Scientist: The target is a DUF3906 family protein from Bacillales.

Target sequence: MEFKIFGVGEDYTTYVVSQTKEEALELCNSLVREEDQTPIEEVSEVSFESSGRFETESGYQEMTFGEFLGKDFVYENPTIICWNE

Starting minibinder: SERRRRIRRLLRLLRIWAFDGSYDPEKVKARLRALIERLRAGEEAEEAILEALREARKFKAKPKKPRTPEEIAEIDELLDEIEKLVEEQEAAEQ

Computed backbone of the complex, before any changes:
Amino acid sequence: MEFKIFGVGEDYTTYVVSQTKEEALELCNSLVREEDQTPIEEVSEVSFESSGRFETESGYQEMTFGEFLGKDFVYENPTIICWNE
Amino acid sequence: SERRRRIRRLLRLLRIWAFDGSYDPEKVKARLRALIERLRAGEEAEEAILEALREARKFKAKPKKPRTPEEIAEIDELLDEIEKLVEEQEAAEQ
Repeated sequence: MEFKIFGVGEDYTTYVVSQTKEEALELCNSLVREEDQTPIEEVSEVSFESSGRFETESGYQEMTFGEFLGKDFVYENPTIICWNE
Repeated sequence: SERRRRIRRLLRLLRIWAFDGSYDPEKVKARLRALIERLRAGEEAEEAILEALREARKFKAKPKKPRTPEEIAEIDELLDEIEKLVEEQEAAEQ
């Protein structure tokens, strides 16, 4: 199944799996008020190979987005997977 | 100002988390109420919201379920109170 990772928002980023950046944006914007809408220009594709620090059951660990999702992840619909604070 | 912008962006993120549907609505409400108490106690808004979001990342998300209209109204009210408290804190700093 084809899907990508998108970062929505530039200061505090919500990370979404979806097939298009428009789907990621629509998911996030559907949850906020009109004055807080994120513009499409603040949505960027993120490589599965990109590294981040992720909260796990054993604390913060450095890993790639692909590793964070894990091999058992099954894409079904646009889904928020984490955020950057 | 840059701080005000960051706080608005944090409030946006808090709303996304609260309405995403991946978390138990009762736990969402409890966490928002705890954040309200911290803000009422005078804790600085940016730090208090960041800490609430950090703790939210520790819950495993699954499964999603639709929010009832009552749950939506309750969560929205709690978020409105948080925004009000943030605005009051900002006004007091002027």

Colleague: All structures and binding effects here are computed predictions, and none is an experimental measurement.

Scientist: What does Trp17→Tyr + Lys58→Arg + Ala61→Pro do to the binder?

Colleague: It gives a predicted gain and becomes the parent. Tyr17, in helix 1, rests against target Trp83 as tryptophan did. In the loop, Arg58 keeps lysine's contact with target Glu55, and position 61 stays off the target. Binder Tyr23 now also reaches Trp83, and binder Arg12 hydrogen-bonds to the target's Asp36 backbone, though some other contacts lapse. No single mutation can be credited.

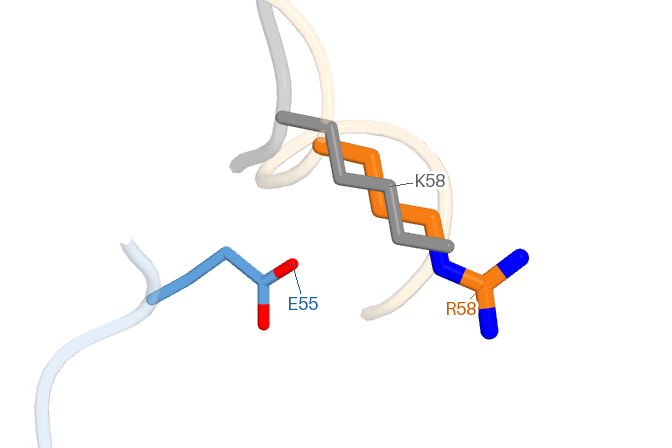
Lys58→Arg beside target Glu55, with the old side chain gray, the new one orange and target residues blue. Only one of the repeated predictions is pictured each time, with dashes for its possible hydrogen bonds; the text goes by what most predictions agree on, which may be fewer bonds.

Scientist: On that parent, what about Arg8→Lys + Arg9→Trp + Tyr17→Phe, all in helix 1?

Colleague: A large predicted loss, with no reliable placement of the binder. In the parent, Arg8 pairs with target Asp36 and Arg9 with target Asp11 and Glu42. Lysine keeps the charge, whereas tryptophan puts a bulky neutral ring beside acids, making it my tentative suspect.

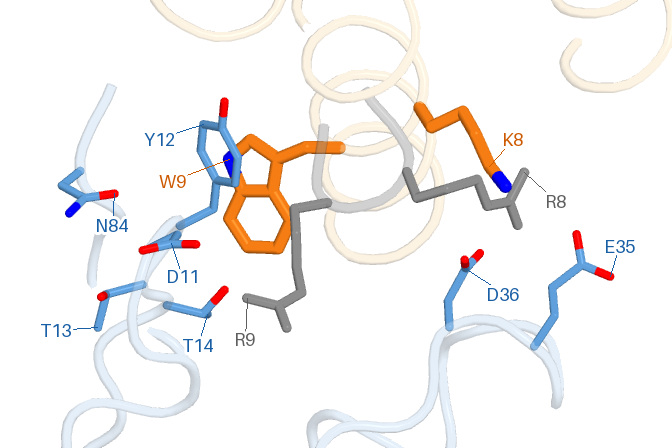
Arg9→Trp and Arg8→Lys, with target Asp11, Tyr12, Glu35 and Asp36.

Scientist: And Leu10→Phe + Glu46→Phe + Lys60→Ile?

Colleague: The modelled interface deteriorates sharply. Phe10 lies against target Tyr12 as leucine did, Phe46 in helix 3 gives up glutamate's faint contact with that ring, and loop position 60 remains out of contact. These small changes don't explain so large a loss.

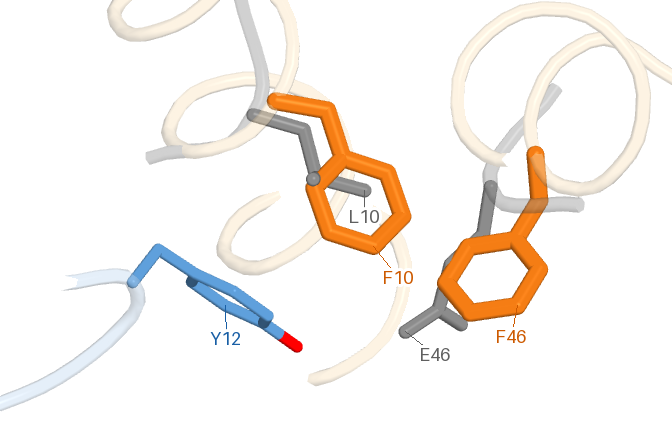
Leu10→Phe and Glu46→Phe near target Tyr12.

Scientist: How does Arg6→Tyr + Ile16→Tyr + Arg57→Lys fare?

Colleague: It comes out far behind in the prediction, without a dependable binding arrangement. The parent's Arg6 only grazes target Tyr12, but Ile16 nestles against target Leu31 and Val32, where tyrosine may be too big. Its loop residue Arg57 hydrogen-bonds to target Tyr60 and the Trp83 backbone and pairs with Glu85, a network lysine might not reproduce.

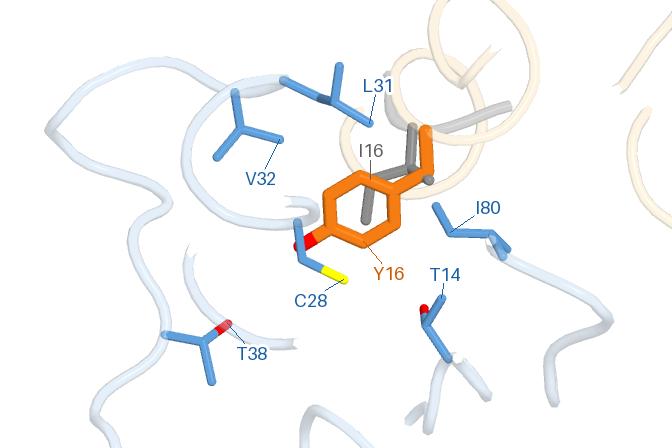
Ile16→Tyr among target Cys28, Leu31, Val32 and Ile80.

Scientist: What happens with Leu10→Ile + Tyr17→Phe + Glu46→Gln?

Colleague: The prediction is essentially level, so the parent stays. Ile10 keeps the contact with target Tyr12, Phe17 keeps the one with target Trp83, and Gln46 drops a marginal touch on Tyr12. Tyr17's hydroxyl seems dispensable, which points toward the arginine mutations in the earlier variant containing Phe17.

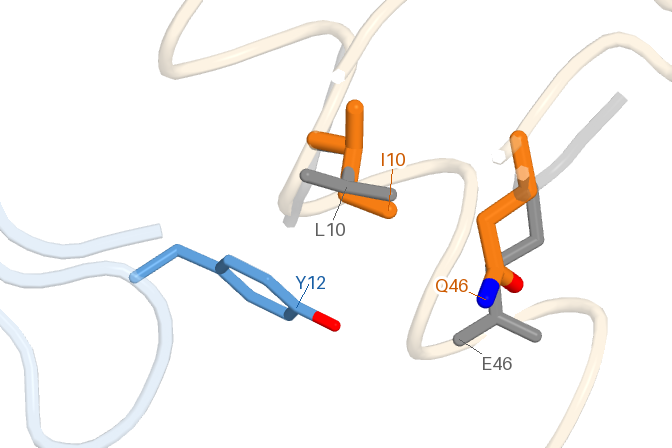
Leu10→Ile and Glu46→Gln near target Tyr12.

Scientist: Then Leu10→Met + Tyr17→His + Phe19→Met?

Colleague: That is a predicted loss. These helix 1 positions keep their respective target partners, Tyr12, Trp83 and Leu31, but binder Ile16 slips off Leu31 and binder Arg12 off Val32. Polar histidine may suit Trp83 less well, or Met19 may cover Leu31 less well than a ring.

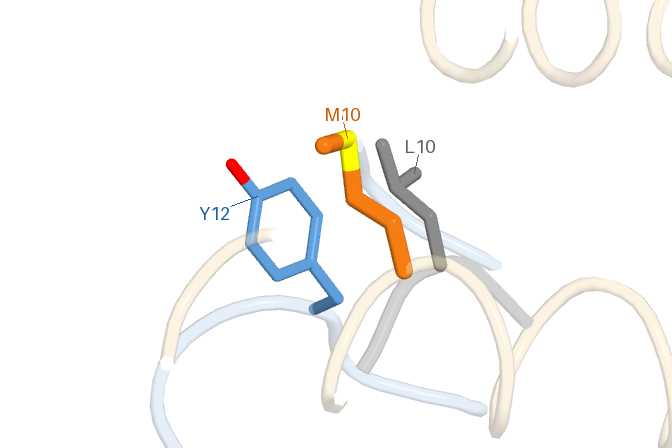
Leu10→Met beside target Tyr12.

Scientist: What of Arg9→Glu + Phe19→Leu + Glu83→Leu?

Colleague: The predicted loss is large. Glu9 replaces the salt bridges to target Asp11 and Glu42 with a negative charge near Asp11, which should repel. Leu19 hardly reaches target Leu31, and Leu83 in helix 4 gives up glutamate's salt bridge to target Arg33. Each could contribute.

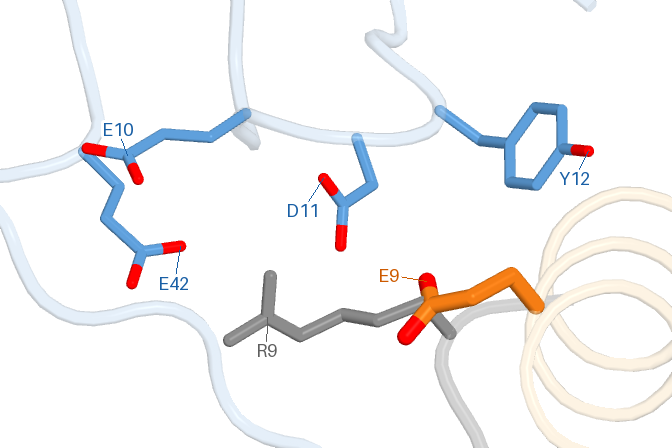
Arg9→Glu with target Glu10, Asp11, Tyr12 and Glu42.

Scientist: Where does Arg5→Ala + Arg57→Glu + Lys60→Arg land?

Colleague: Behind the parent in the prediction. Ala5 in helix 1 loses the salt bridge to target Asp11. Glu57 still hydrogen-bonds to the target's Trp83 backbone, but loses Tyr60 and Glu85 and sits against Glu55, while position 60 still has no partner. Removing positive charge from an acidic surface probably costs something.

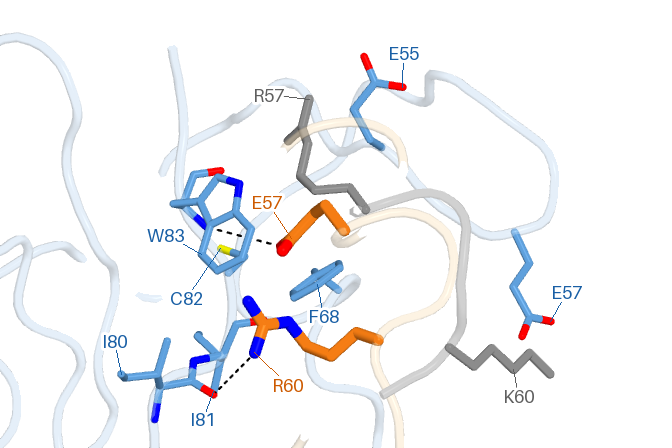
Arg57→Glu and Lys60→Arg, with target Glu55, Cys82 and Trp83.

Scientist: And Leu13→Phe + Asp20→Asn + Arg57→Gln?

Colleague: Here the modelled interface deteriorates badly. Leu13 in helix 1 touched target Trp83, but Phe13 meets Tyr12 instead. Asn20 stays against target Ile80, and Gln57 keeps Trp83 while losing Tyr60 and Glu85. Binder Arg5 and Arg8 also lose their salt bridges, so the larger ring may be displacing the helix.

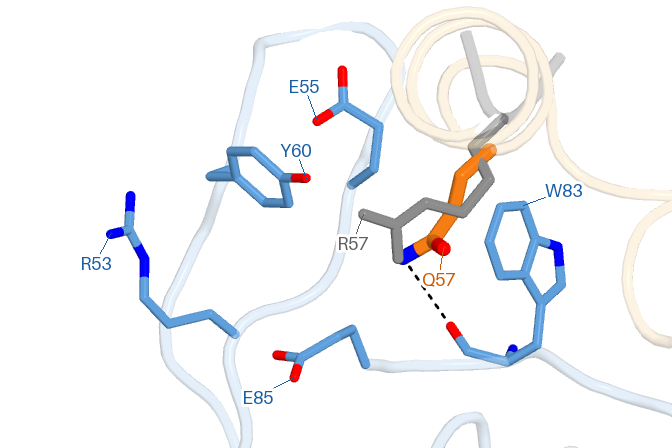
Arg57→Gln with target Glu55, Tyr60, Trp83 and Glu85.

Scientist: What about Leu13→Tyr + Arg15→Asn + Arg54→Glu?

Colleague: It falls far behind, and the prediction finds no convincing way to dock it. Tyr13 could crowd the space leucine fills beside target Trp83. Asn15 removes a like charge near target Arg33, but Glu54 in helix 3 introduces one where arginine touched target Glu85. Both variants with a ring at 13 fare poorly, though neither isolates it.

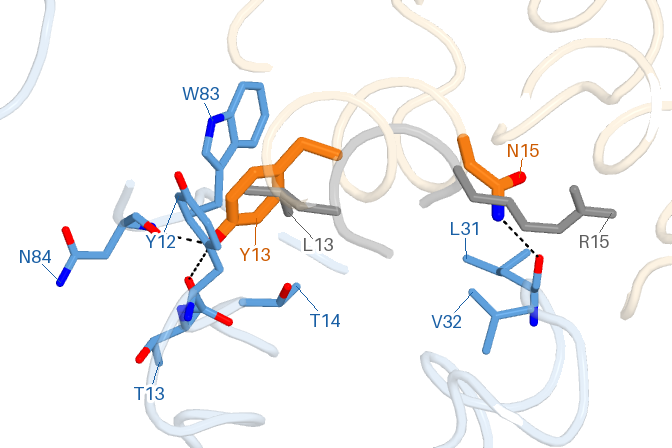
Leu13→Tyr and Arg15→Asn, with target Tyr12, Leu31, Val32 and Trp83.

Scientist: How about Arg9→Lys + Arg57→Ser + Lys84→Arg?

Colleague: A predicted loss. Lys9 holds target Glu42 but lets go of Asp11 and Tyr12, perhaps because arginine's broad guanidinium group spans neighbouring acids better. Ser57 retains only a contact with target Trp83, and position 84 in helix 4 has no lasting contact either way.

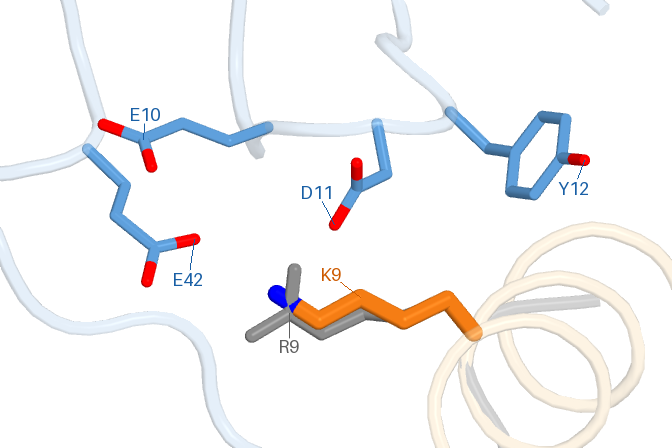
Arg9→Lys with target Glu10, Asp11, Tyr12 and Glu42.

Scientist: What does Arg5→Lys + Asp20→Tyr + Arg57→Asp give?

Colleague: The modelled interface deteriorates. Tyr20, in helix 1, extends aspartate's contact with target Ile80 to Leu27 and Leu31, and hydrogen-bonds to the Ile80 backbone. But Lys5 loses target Asp11, and Asp57 leaves the target altogether. Any benefit from the tyrosine could be masked.

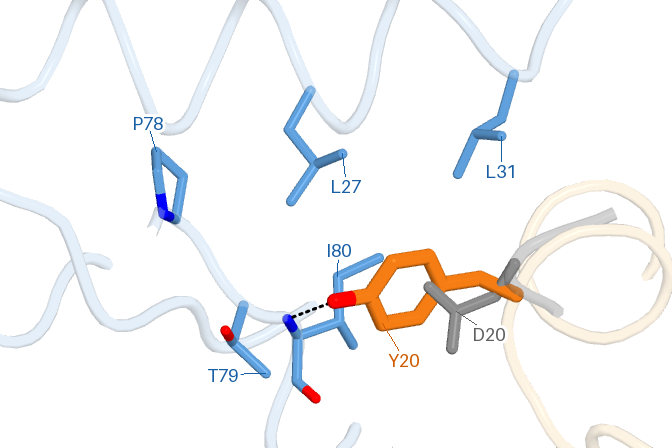
Asp20→Tyr with target Leu27, Leu31 and Ile80.

Scientist: And Arg8→Glu + Tyr23→Phe + Glu83→Arg?

Colleague: It comes out behind in the prediction. Glu8 forfeits the salt bridge to target Asp36, while Phe23, in a loop, stays against target Trp83. Binder Arg83 loses the pairing with target Arg33 and only brushes Asp36. The two charge reversals seem likelier causes than the missing hydroxyl.

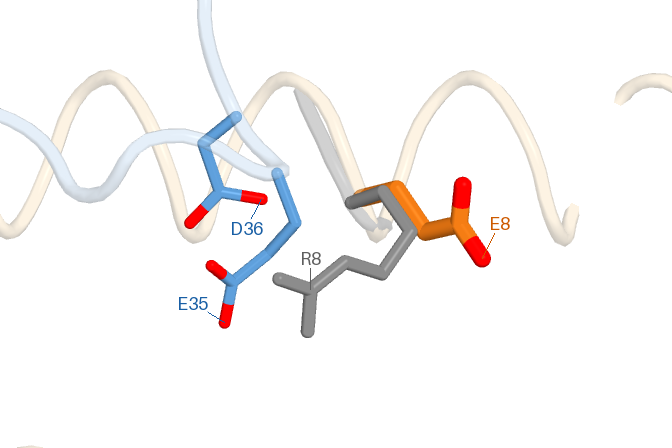
Arg8→Glu near target Glu35 and Asp36.

Scientist: What is the outcome for Arg9→His + Leu53→Phe + Arg57→Trp?

Colleague: A large predicted loss, with no trustworthy model of the complex. Histidine is shorter than arginine and mostly neutral, so it probably cannot bridge target Asp11 and Glu42. The parent's Leu53, in helix 3, and Arg57 both touch target Trp83, and enlarging them together may crowd it.

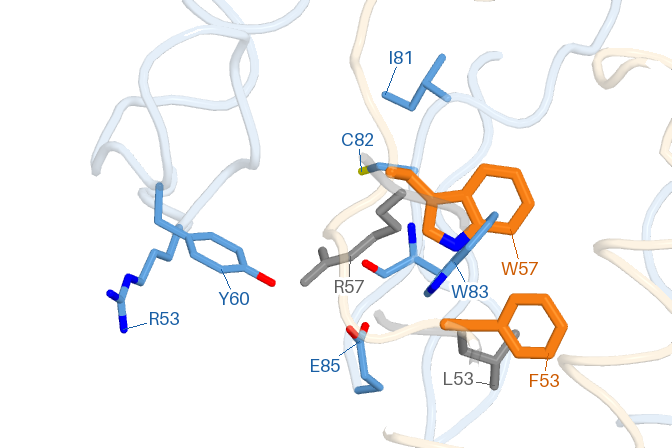
Arg57→Trp and Leu53→Phe laid onto the parent's pose, with target Tyr60, Trp83 and Glu85.

Scientist: What about Leu10→Trp + Leu50→Arg + Lys60→Asn?

Colleague: No appreciable change is predicted, and the parent remains. Trp10 keeps target Tyr12 and also reaches Glu85. Arg50 in helix 3 turns leucine's contact with Glu85 into a salt bridge, and Asn60 stays clear of the target. Binder Tyr23 and Arg54 lose contacts, possibly offsetting this. Since tryptophan fits, bulk at 10 alone is unlikely to explain the earlier Phe10 variant.

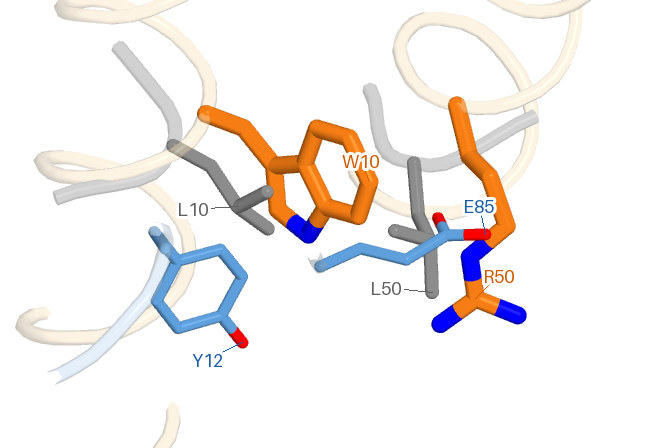
Leu10→Trp and Leu50→Arg with target Tyr12 and Glu85.

Scientist: And Arg9→Val + Arg58→Asn + Glu83→Asp?

Colleague: That variant is far behind in the prediction. Val9 touches target Tyr12 but cannot pair with Asp11 or Glu42. Asn58 still meets target Glu55, now without a positive charge, and binder Asp83 preserves the salt bridge to target Arg33. Every replacement of Arg9 accompanies a loss, which suggests it matters, although it never changes alone.

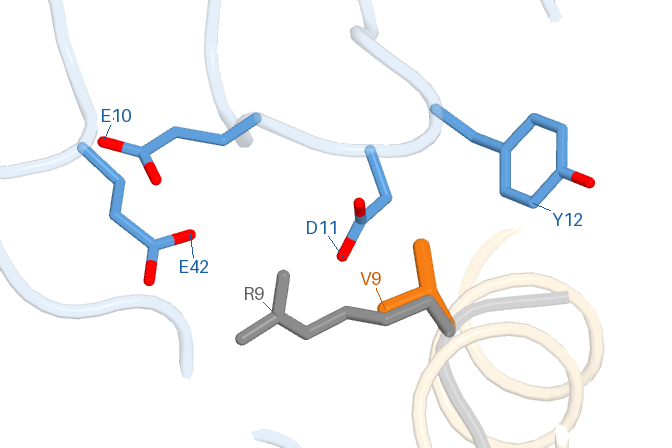
Arg9→Val with target Glu10, Asp11, Tyr12 and Glu42.

Scientist: How does Tyr17→Met + Glu37→Ala + Arg57→Phe do?

Colleague: The modelled interface improves, and this becomes the parent. Met17 keeps the contact with target Trp83, so a ring isn't required there. Position 37 in helix 2 has no target contact before or after. Phe57 gives up arginine's side-chain network, leaving a hydrogen bond from its own backbone to Trp83. Binder Arg58 now engages target Tyr60 and Glu85, which may compensate, and binder Arg12 gains a salt bridge to target Glu42. So Arg57 is replaceable in this setting, but the credit belongs to the set.

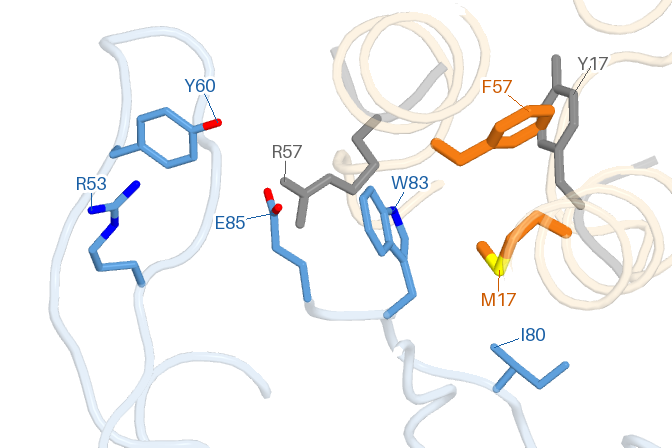
Arg57→Phe and Tyr17→Met, with target Tyr60, Ile80, Trp83 and Glu85.

Scientist: Which design is best overall?

Colleague: That one, which is ahead of the start in the prediction and has a confidently modelled interface. It carries Trp17→Met + Glu37→Ala + Arg57→Phe + Lys58→Arg + Ala61→Pro.

Final sequence: SERRRRIRRLLRLLRIMAFDGSYDPEKVKARLRALIARLRAGEEAEEAILEALREAFRFKPKPKKPRTPEEIAEIDELLDEIEKLVEEQEAAEQ

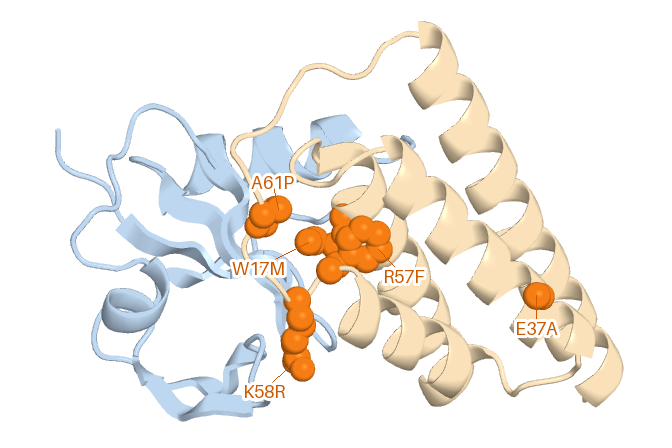
The whole final complex, with the target pale blue, the binder pale orange and side chains that differ from the start as orange spheres.

Scientist: So what does this target want from a binder?

Colleague: The predictions favor arginines along helix 1, especially at 9 and also at 5 and 12, facing target Asp11 and Glu42. They favor nonpolar cover for target Trp83 from binder Leu13, Met17 and Leu53, and for target Val32 and Leu31 from binder Ile16 and Phe19. Position 10 accepts leucine, isoleucine or tryptophan against target Tyr12. An arginine in the loop, at 57 or 58, serves target Tyr60 and Glu85, while acids in helix 4 complement target Arg33.

They disfavor replacing Arg9, putting rings at 13 or 16, and placing acids at 8, 54 or 57 near the target's own. These preferences are inferred from mutations made in combination, and added contacts alone do not assure a predicted gain.